Nanobody mutations against a plant ELMO domain-containing protein

The target, an ELMO domain-containing protein from Mesangiospermae: MFLCIITESFQRLLNKQDGHRAEWEYPFAVAGINISFMLTQMLDLKAGYPSSLSGICFLQLLEDDEMAFDNLFCVAFQMMDAQWLAKRATYMEFNDVLKSTRMELELELALEGISSVKDLPAYNLLR

The starting nanobody: QVQLQESGGGLVQPGGSLRLSCAASGTIISLSPMGWYRQAPGKERELVASINPLDFKPYAESVEGRFTISRDNVKNTLYLQMNSLKPEDTAMYYCRDDNTDSWGQGTQVTVSS

Predicted structure:
């Protein structure tokens, strides 16, 4: 798949890891897998039809952007990174930060006027 | 209604072992981050070990190498194997389900000669 936009955002995060975030480096791959799992649950993707507000909102985003999941993944990853740094989190707080990220993302998806992943307040973290 | 019931605590000599169990109902623990916490007299409750649905298992430095968290998804039961126990491990131990913010009533572990 050509995930050029996601790849660029992901490469920026990896470059921060190499230069400024060595202590996060080891859990980085773990975070990515867990965020993917979190999104799959949050958006009801295994059910084939959404029943949650977040899943319904995501379907609307997907109608206009085939890359909506990939863009949302990048946003969620940046949200988790920002919360991790703000809380000065350790390995022990990994699940707490992931839960907090999910809750914040659900709130943003429910905002009025969200018609694209770029409309999410947290999208600014990718720029 | 979520219920978490801890068992397996007791009195043990230093160097001994105990296995704690947390039987859960009203929740599916394989889909939730689960944790063991402890609270010693006069201290704040602290996270000892956790496990999430993808088997990421962080441990507190004070117990790493001695304690092992695990779960049995068929029995819907969380475990904490505690080896090489020390007097400073004496505490009430609690099981928590992160998704539901539910706690058990606790099981007492006392390490004394």
């Amino acid at each position: 798949m050509f995930l050029c936009i996601i790849t660029e955002s992901f490469q920026r995060l990896l470059n921060k890891q190499d230069g400024h975030r060595a202590e996060w480096e080891y859990p980085f791959a773990v975070a990515g897998i867990n965020i993917s799992f979190m999104l799959t649950q949050m958006l009801d993707l295994k059910a084939g039809y959404p029943s949650s507000l977040s899943g319904i909102c995501f379907l609307q985003l997907l109608e206009d952007d085939e890359m909506a999941f990939d863009n949302l993944f990048c946003v969620a990853f940046q949200m988790m990174d920002a919360q991790w740094l703000a809380k000065r989190a350790t390995y022990m707080e990994f699940n707490d930060v992931l839960k907090s990220t999910r809750m914040e993302l659900e709130l943003e998806l429910a905002l009025e006027g969200i018609s694209s992943v770029k409309d999410l307040p947290a999208y600014n973290l990718l720029r | 209604q979520v219920q978490l019931q801890e068992s397996g605590g007791g009195l043990v000599q230093p160097g001994g072992s105990l296995r704690l169990s947390c039987a859960a109902s009203g929740t599916i623990i394989s889909l939730s981050p689960m944790g063991w916490y402890r609270q010693a007299p006069g201290k704040e409750r602290e996270l000892v070990a956790s496990i999430n649905p993808l088997d990421f298992k962080p441990y507190a430095e004070s117990v790493e190498g001695r304690f092992t968290i695990s779960r049995d998804n068929v029995k819907n039961t969380l475990y904490l194997q505690m080896n090489s126990l020390k007097p400073e491990d004496t505490a009430m131990y609690y099981c928590r389900d992160d998704n539901t913010d539910s706690w058990g009533q606790g099981t007492q572990v006392t390490v004394s000669s």

The site comprises target V30, I33, N34, F37, Q41, F94, N95 and K99 in helices, and P27, K46, Y91 and M92 in loops. The starting binder meets it mainly through CDR2. Numbering is sequential along each chain rather than by an antibody scheme.

All structures here are computer models, and binding effects are predicted from them, not measured. Each candidate is made from and compared with the reference, the best design so far, and its mutations carry forward only if it becomes the new reference.

1. P33T, N52D and L54V change three contacts: binder P33 rests on target N95, N52 hydrogen-bonds to target N34 and N95, and L54 lies against target I33, N34 and F37. Introduced into this binder, they are a large predicted setback. No reliable pose emerges; a charge at the interface or reduced packing could be responsible.

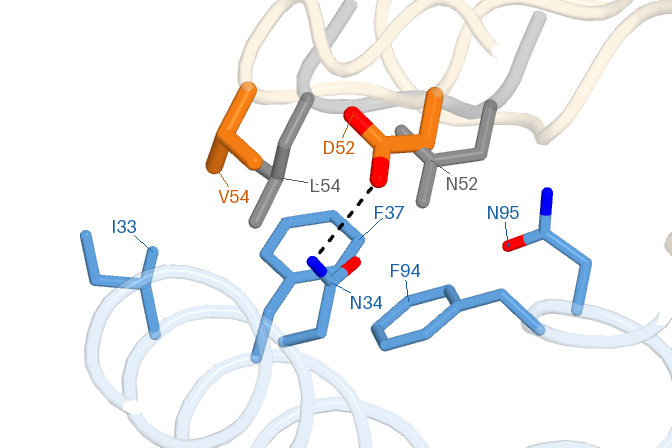
L54V and N52D near target I33, N34, F37 and N95, with old side chains gray, new ones orange and target residues blue. The close-ups each come from a single predicted structure, whose polar contacts are dashed; a bond that most other predictions lack is treated as absent in the text.

2. N52F replaces the hydrogen-bonding asparagine, while F56W enlarges a ring touching target V30 and F94. Following these mutations, the target is expected to be bound worse than by the reference. The pose is uncertain, and two bulkier residues may not fit this loop as it stands.

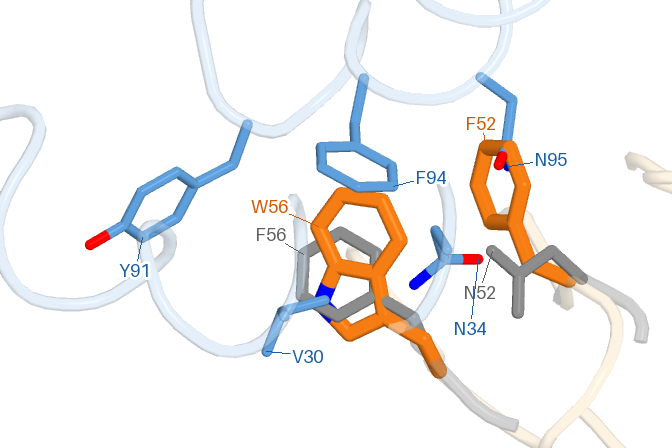
F56W and N52F, overlaid on the earlier pose, near target V30, N34, F94 and N95.

3. F56D removes that ring. D98N neutralizes a CDR3 residue that sits near like-charged target D96 and makes a backbone hydrogen bond to target K99. Predicted binding is greatly diminished, with no dependable pose. Putting a carboxylate on a hydrophobic patch plausibly outweighs any relief of repulsion.

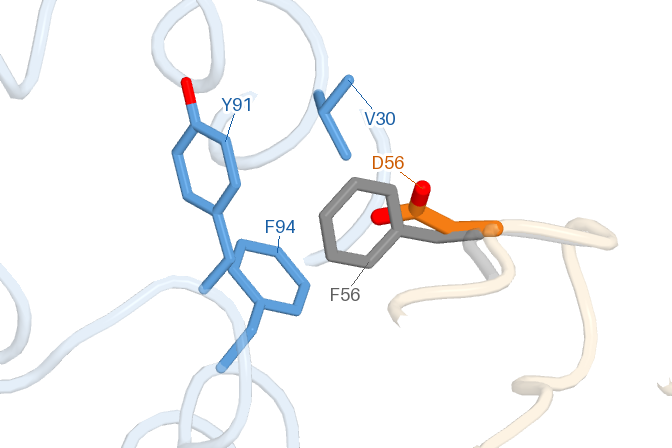
F56D, overlaid on the earlier pose, near target V30, Y91 and F94.

4. N52S and F56Y come with P53Q, which replaces a proline resting on target F37. Together they are a neutral change for predicted binding, and the reference stays. S52 bonds to target N34 and touches F94, Q53 keeps target F37 and bonds to Q41, and Y56 adds target P27. Binder I51 and D98 gain hydrogen bonds to target N95, perhaps replacing the one N52 made.

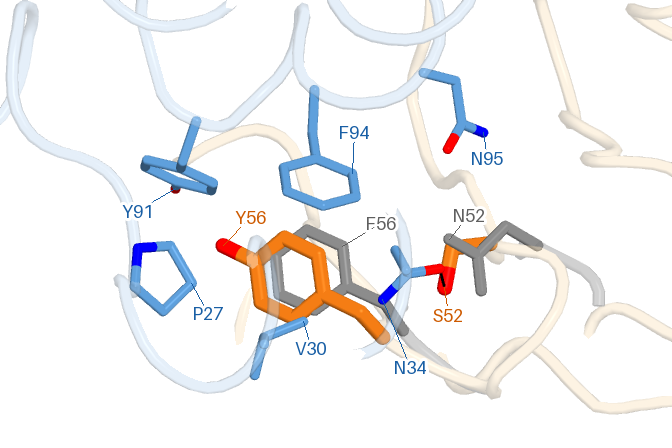
F56Y and N52S near target P27, V30, N34, F94 and N95.

5. F56Y alone adds a hydroxyl to the ring on target V30 and F94. The target is predicted to be bound less well, and the model settles on no clear pose. The accompanying mutations in candidate 4 may have offset this cost.

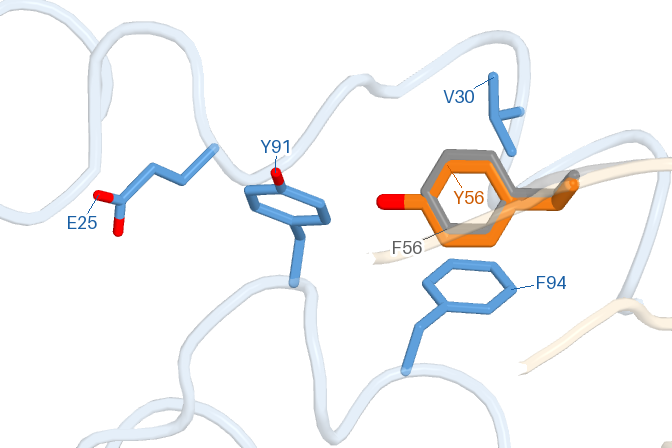
F56Y near target V30, Y91 and F94.

6. N52L exchanges the amide bonded to target N34 and N95 for a similarly sized hydrocarbon. Computed binding is diminished and the placement is unreliable. Leucine probably leaves those polar partners unsatisfied in this loop arrangement.

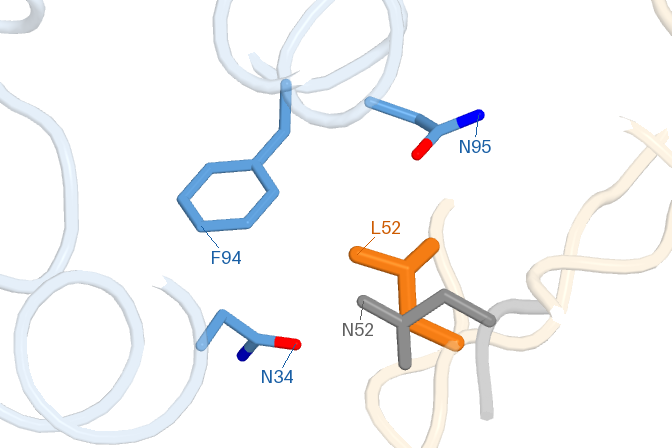
N52L near target N34, F94 and N95.

7. I29D, L31Y and D98Y alter CDR1 and CDR3. Binder I29 has no steady contact, L31 grazes target Q41, and D98 sits near target D96. The set is a predicted improvement and becomes the reference. Y31 lies on target F37 and Q41, Y98 lies on target N95 and D96, and D29 stays free. Binder S50 gains a hydrogen bond to target N95, and binder R96 a salt bridge to target D96. Added ring packing and reduced repulsion may both help.

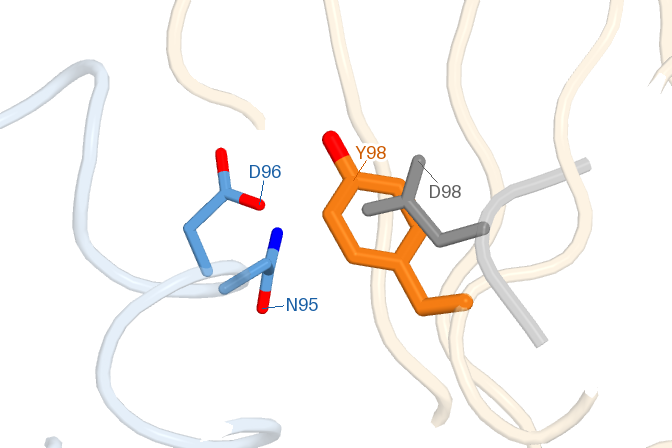
D98Y near target N95 and D96.

8. N52F, now alone, removes the hydrogen bonds to target N34 and N95. Following it, the target is expected to be bound far worse. No credible pose results, suggesting that the existing loop cannot accommodate the ring.

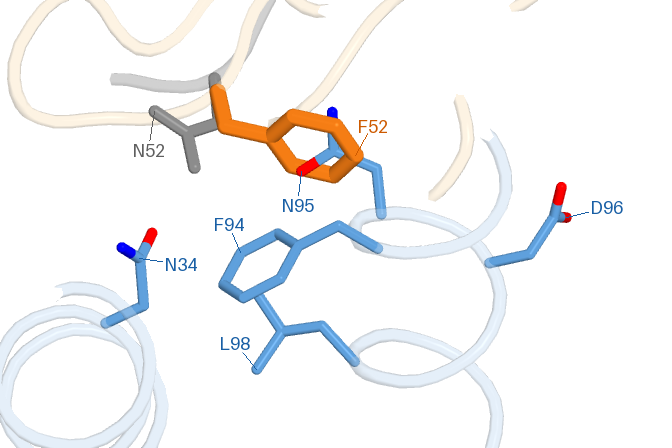
N52F, overlaid on the earlier pose, near target N34, F94 and N95.

9. L54M changes the residue on target I33, N34 and F37, and F56Y the ring now on target V30, Y91 and F94. Predicted binding is roughly preserved, so neither is kept. M54 retains leucine's partners, as might be expected of another hydrophobic chain, while Y56 keeps target V30 and F94 but loses Y91.

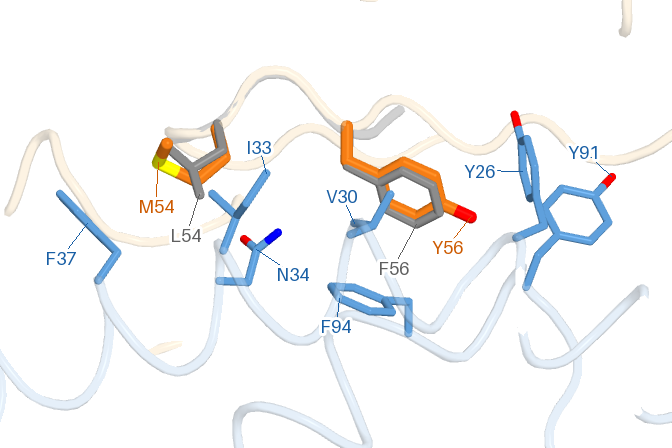
F56Y and L54M near target V30, I33, N34, F37, Y91 and F94.

10. N52F returns with L54P, replacing both the bonds to target N34 and N95 and the leucine on target I33, N34 and F37. The pair improves predicted binding and becomes the reference. The pose shifts: F52 packs against target N34, F94 and N95, P54 touches only target I33, and the P53 backbone bonds to target N34. Binder P33 and S50 leave target N95, and Y31 leaves target Q41. Since N52F alone fares badly on the same reference, proline probably reshapes the loop to admit the ring, though L54P is untested alone.

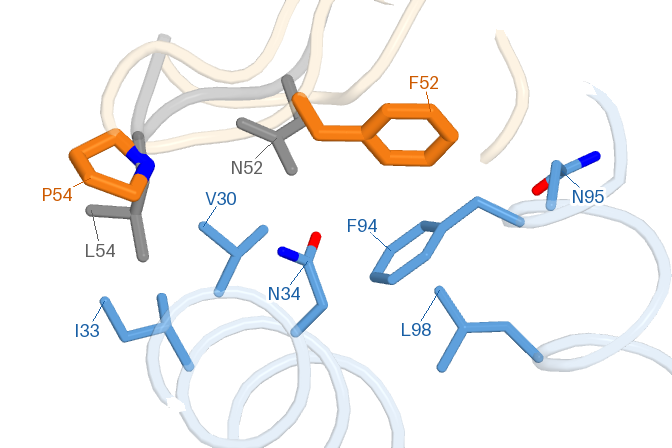
N52F and L54P, with the old binder overlaid on the new pose, near target I33, N34, F94 and N95.

11. Y31L, F56Y and Y98Q alter three rings: binder Y31 on target F37, F56 on target P27, V30, Y91 and F94, and Y98 on target N95. The target is predicted to be bound much worse, without a trustworthy pose. Losing two aromatic contacts is a likely cause, though the hydroxyl may contribute.

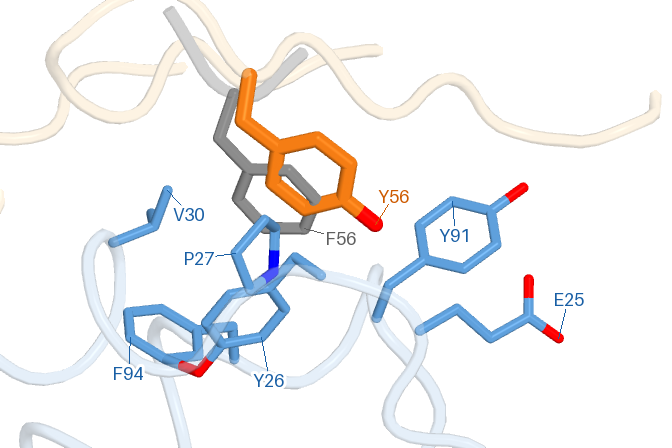
F56Y near target P27, V30, Y91 and F94.

12. M34L changes a CDR1 residue with no steady target contact. Modelled binding is enhanced, making this the reference. L34 makes no contact either, but binder D29 and S32 now reach target F37, while P53 moves from target F37 to I33. The effect seems indirect, perhaps through repacking beneath the loops.

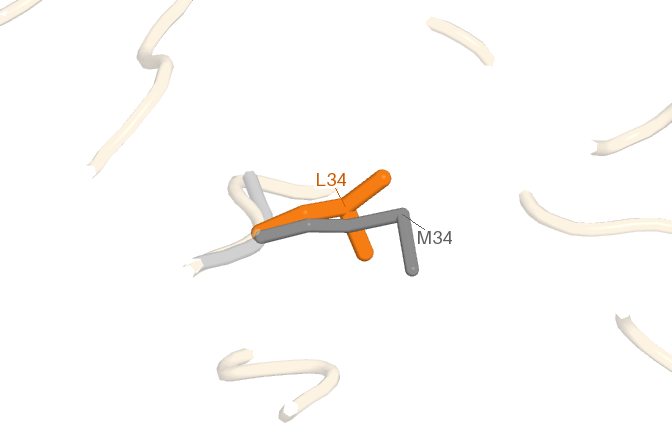
M34L, with no target residue close enough to be drawn.

13. D55G and K57T replace charged residues lacking steady contacts, and F56W enlarges the ring between them, on target P27, V30, Y91 and F94. These are a predicted improvement and carry forward. W56 keeps all four partners, while G55 and T57 remain free. Binder Y59 and Y98 gain backbone hydrogen bonds to target Y91 and K99, respectively. Target K99 loses both an unfavorable approach from binder R96 and a salt bridge with binder D101. Glycine may help seat the larger ring, but no mutation is isolated.

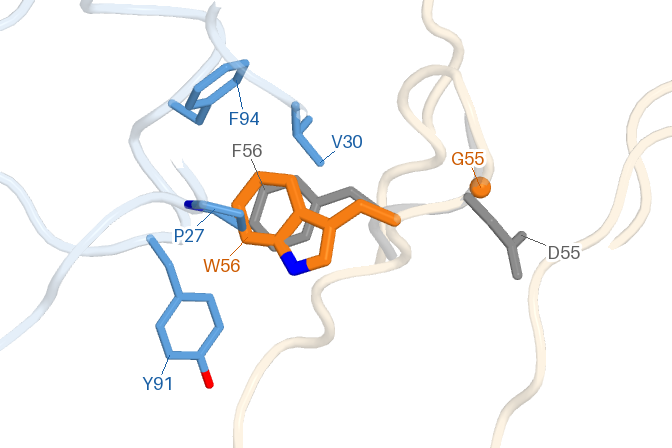
F56W and D55G near target P27, V30, Y91 and F94.

14. P54A, Y59V and N99Q affect the proline on target I33, the backbone bond to target Y91, and an asparagine that touches target F37 and hydrogen-bonds to target Q41. Following them, the target is expected to be bound far worse. The pose is unresolved; a looser CDR2 or an overlong amide could explain it.

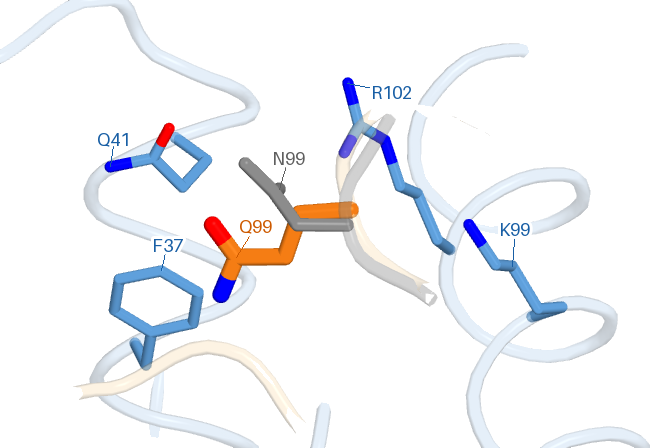
N99Q, overlaid on the earlier pose, near target F37, Q41 and K99.

15. P54M and N99T again replace the proline on target I33 and the asparagine on target F37 and Q41. Predicted binding is sharply diminished, with no reliable placement. Methionine is tolerated in candidate 9, but may not suit the shifted loop, and threonine may fall short of target Q41.

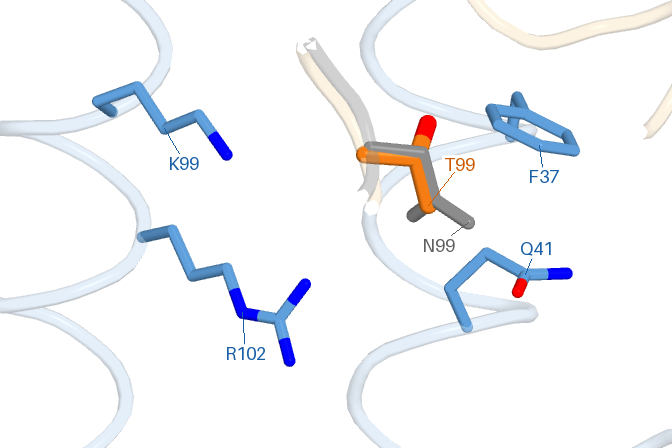
N99T, overlaid on the earlier pose, near target F37, Q41 and K99.

16. P54K alone replaces the proline touching target I33. It is a large setback for predicted binding, again without a clear pose. Lysine both releases the backbone constraint and brings charge to a hydrophobic spot, and either could be costly.

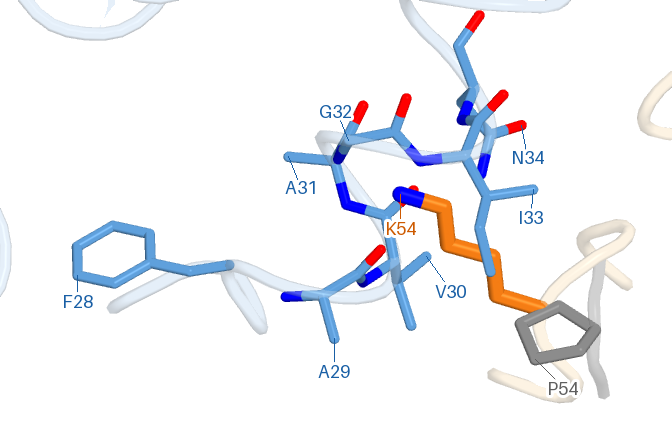
P54K, overlaid on the earlier pose, near target V30, I33 and N34.

Candidate 13 is the best overall, with a confidently modelled interface and far better predicted binding than the start. It carries I29D, L31Y, M34L, N52F, L54P, D55G, F56W, K57T and D98Y.

Its sequence: QVQLQESGGGLVQPGGSLRLSCAASGTIDSYSPLGWYRQAPGKERELVASIFPPGWTPYAESVEGRFTISRDNVKNTLYLQMNSLKPEDTAMYYCRDYNTDSWGQGTQVTVSS

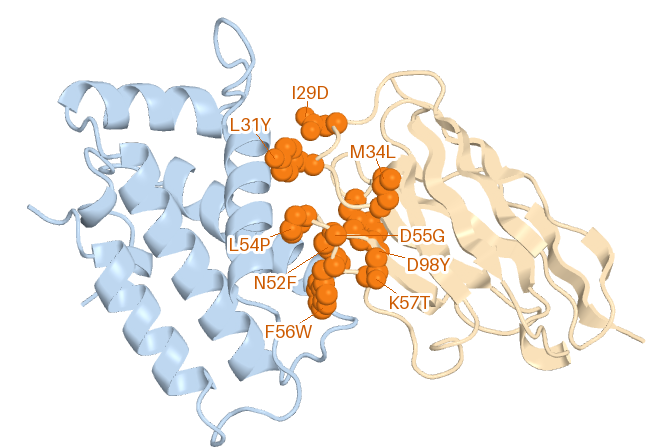
The final complex, with the target pale blue, the binder pale orange and side chains that differ from the start as orange spheres.

For this target, the predictions favor an aromatic CDR2: W56 on the patch of target P27, V30, Y91 and F94, and F52 against target N34, F94 and N95, paired with P54 on target I33. Backbone hydrogen bonds run from binder P53, Y59 and Y98 to target N34, Y91 and K99, respectively, while binder L47 and P58 cover target M92 and Y91.

Around target F37, the favored arrangement has the ring of binder Y31, small S32, acidic D29 pairing with target K46, and the short amide of N99 bonding to target Q41. Tyrosine is preferred at binder 98, over target N95, and leucine at binder 34, away from the interface. Many of these residues are tested only in groups.

The predictions argue against charge at binder 54 or 56, tyrosine as a lone substitution at 56, and giving up the rings at 31 and 98 together. Above all, they disfavor a bulky hydrophobic residue at 52 without proline at 54.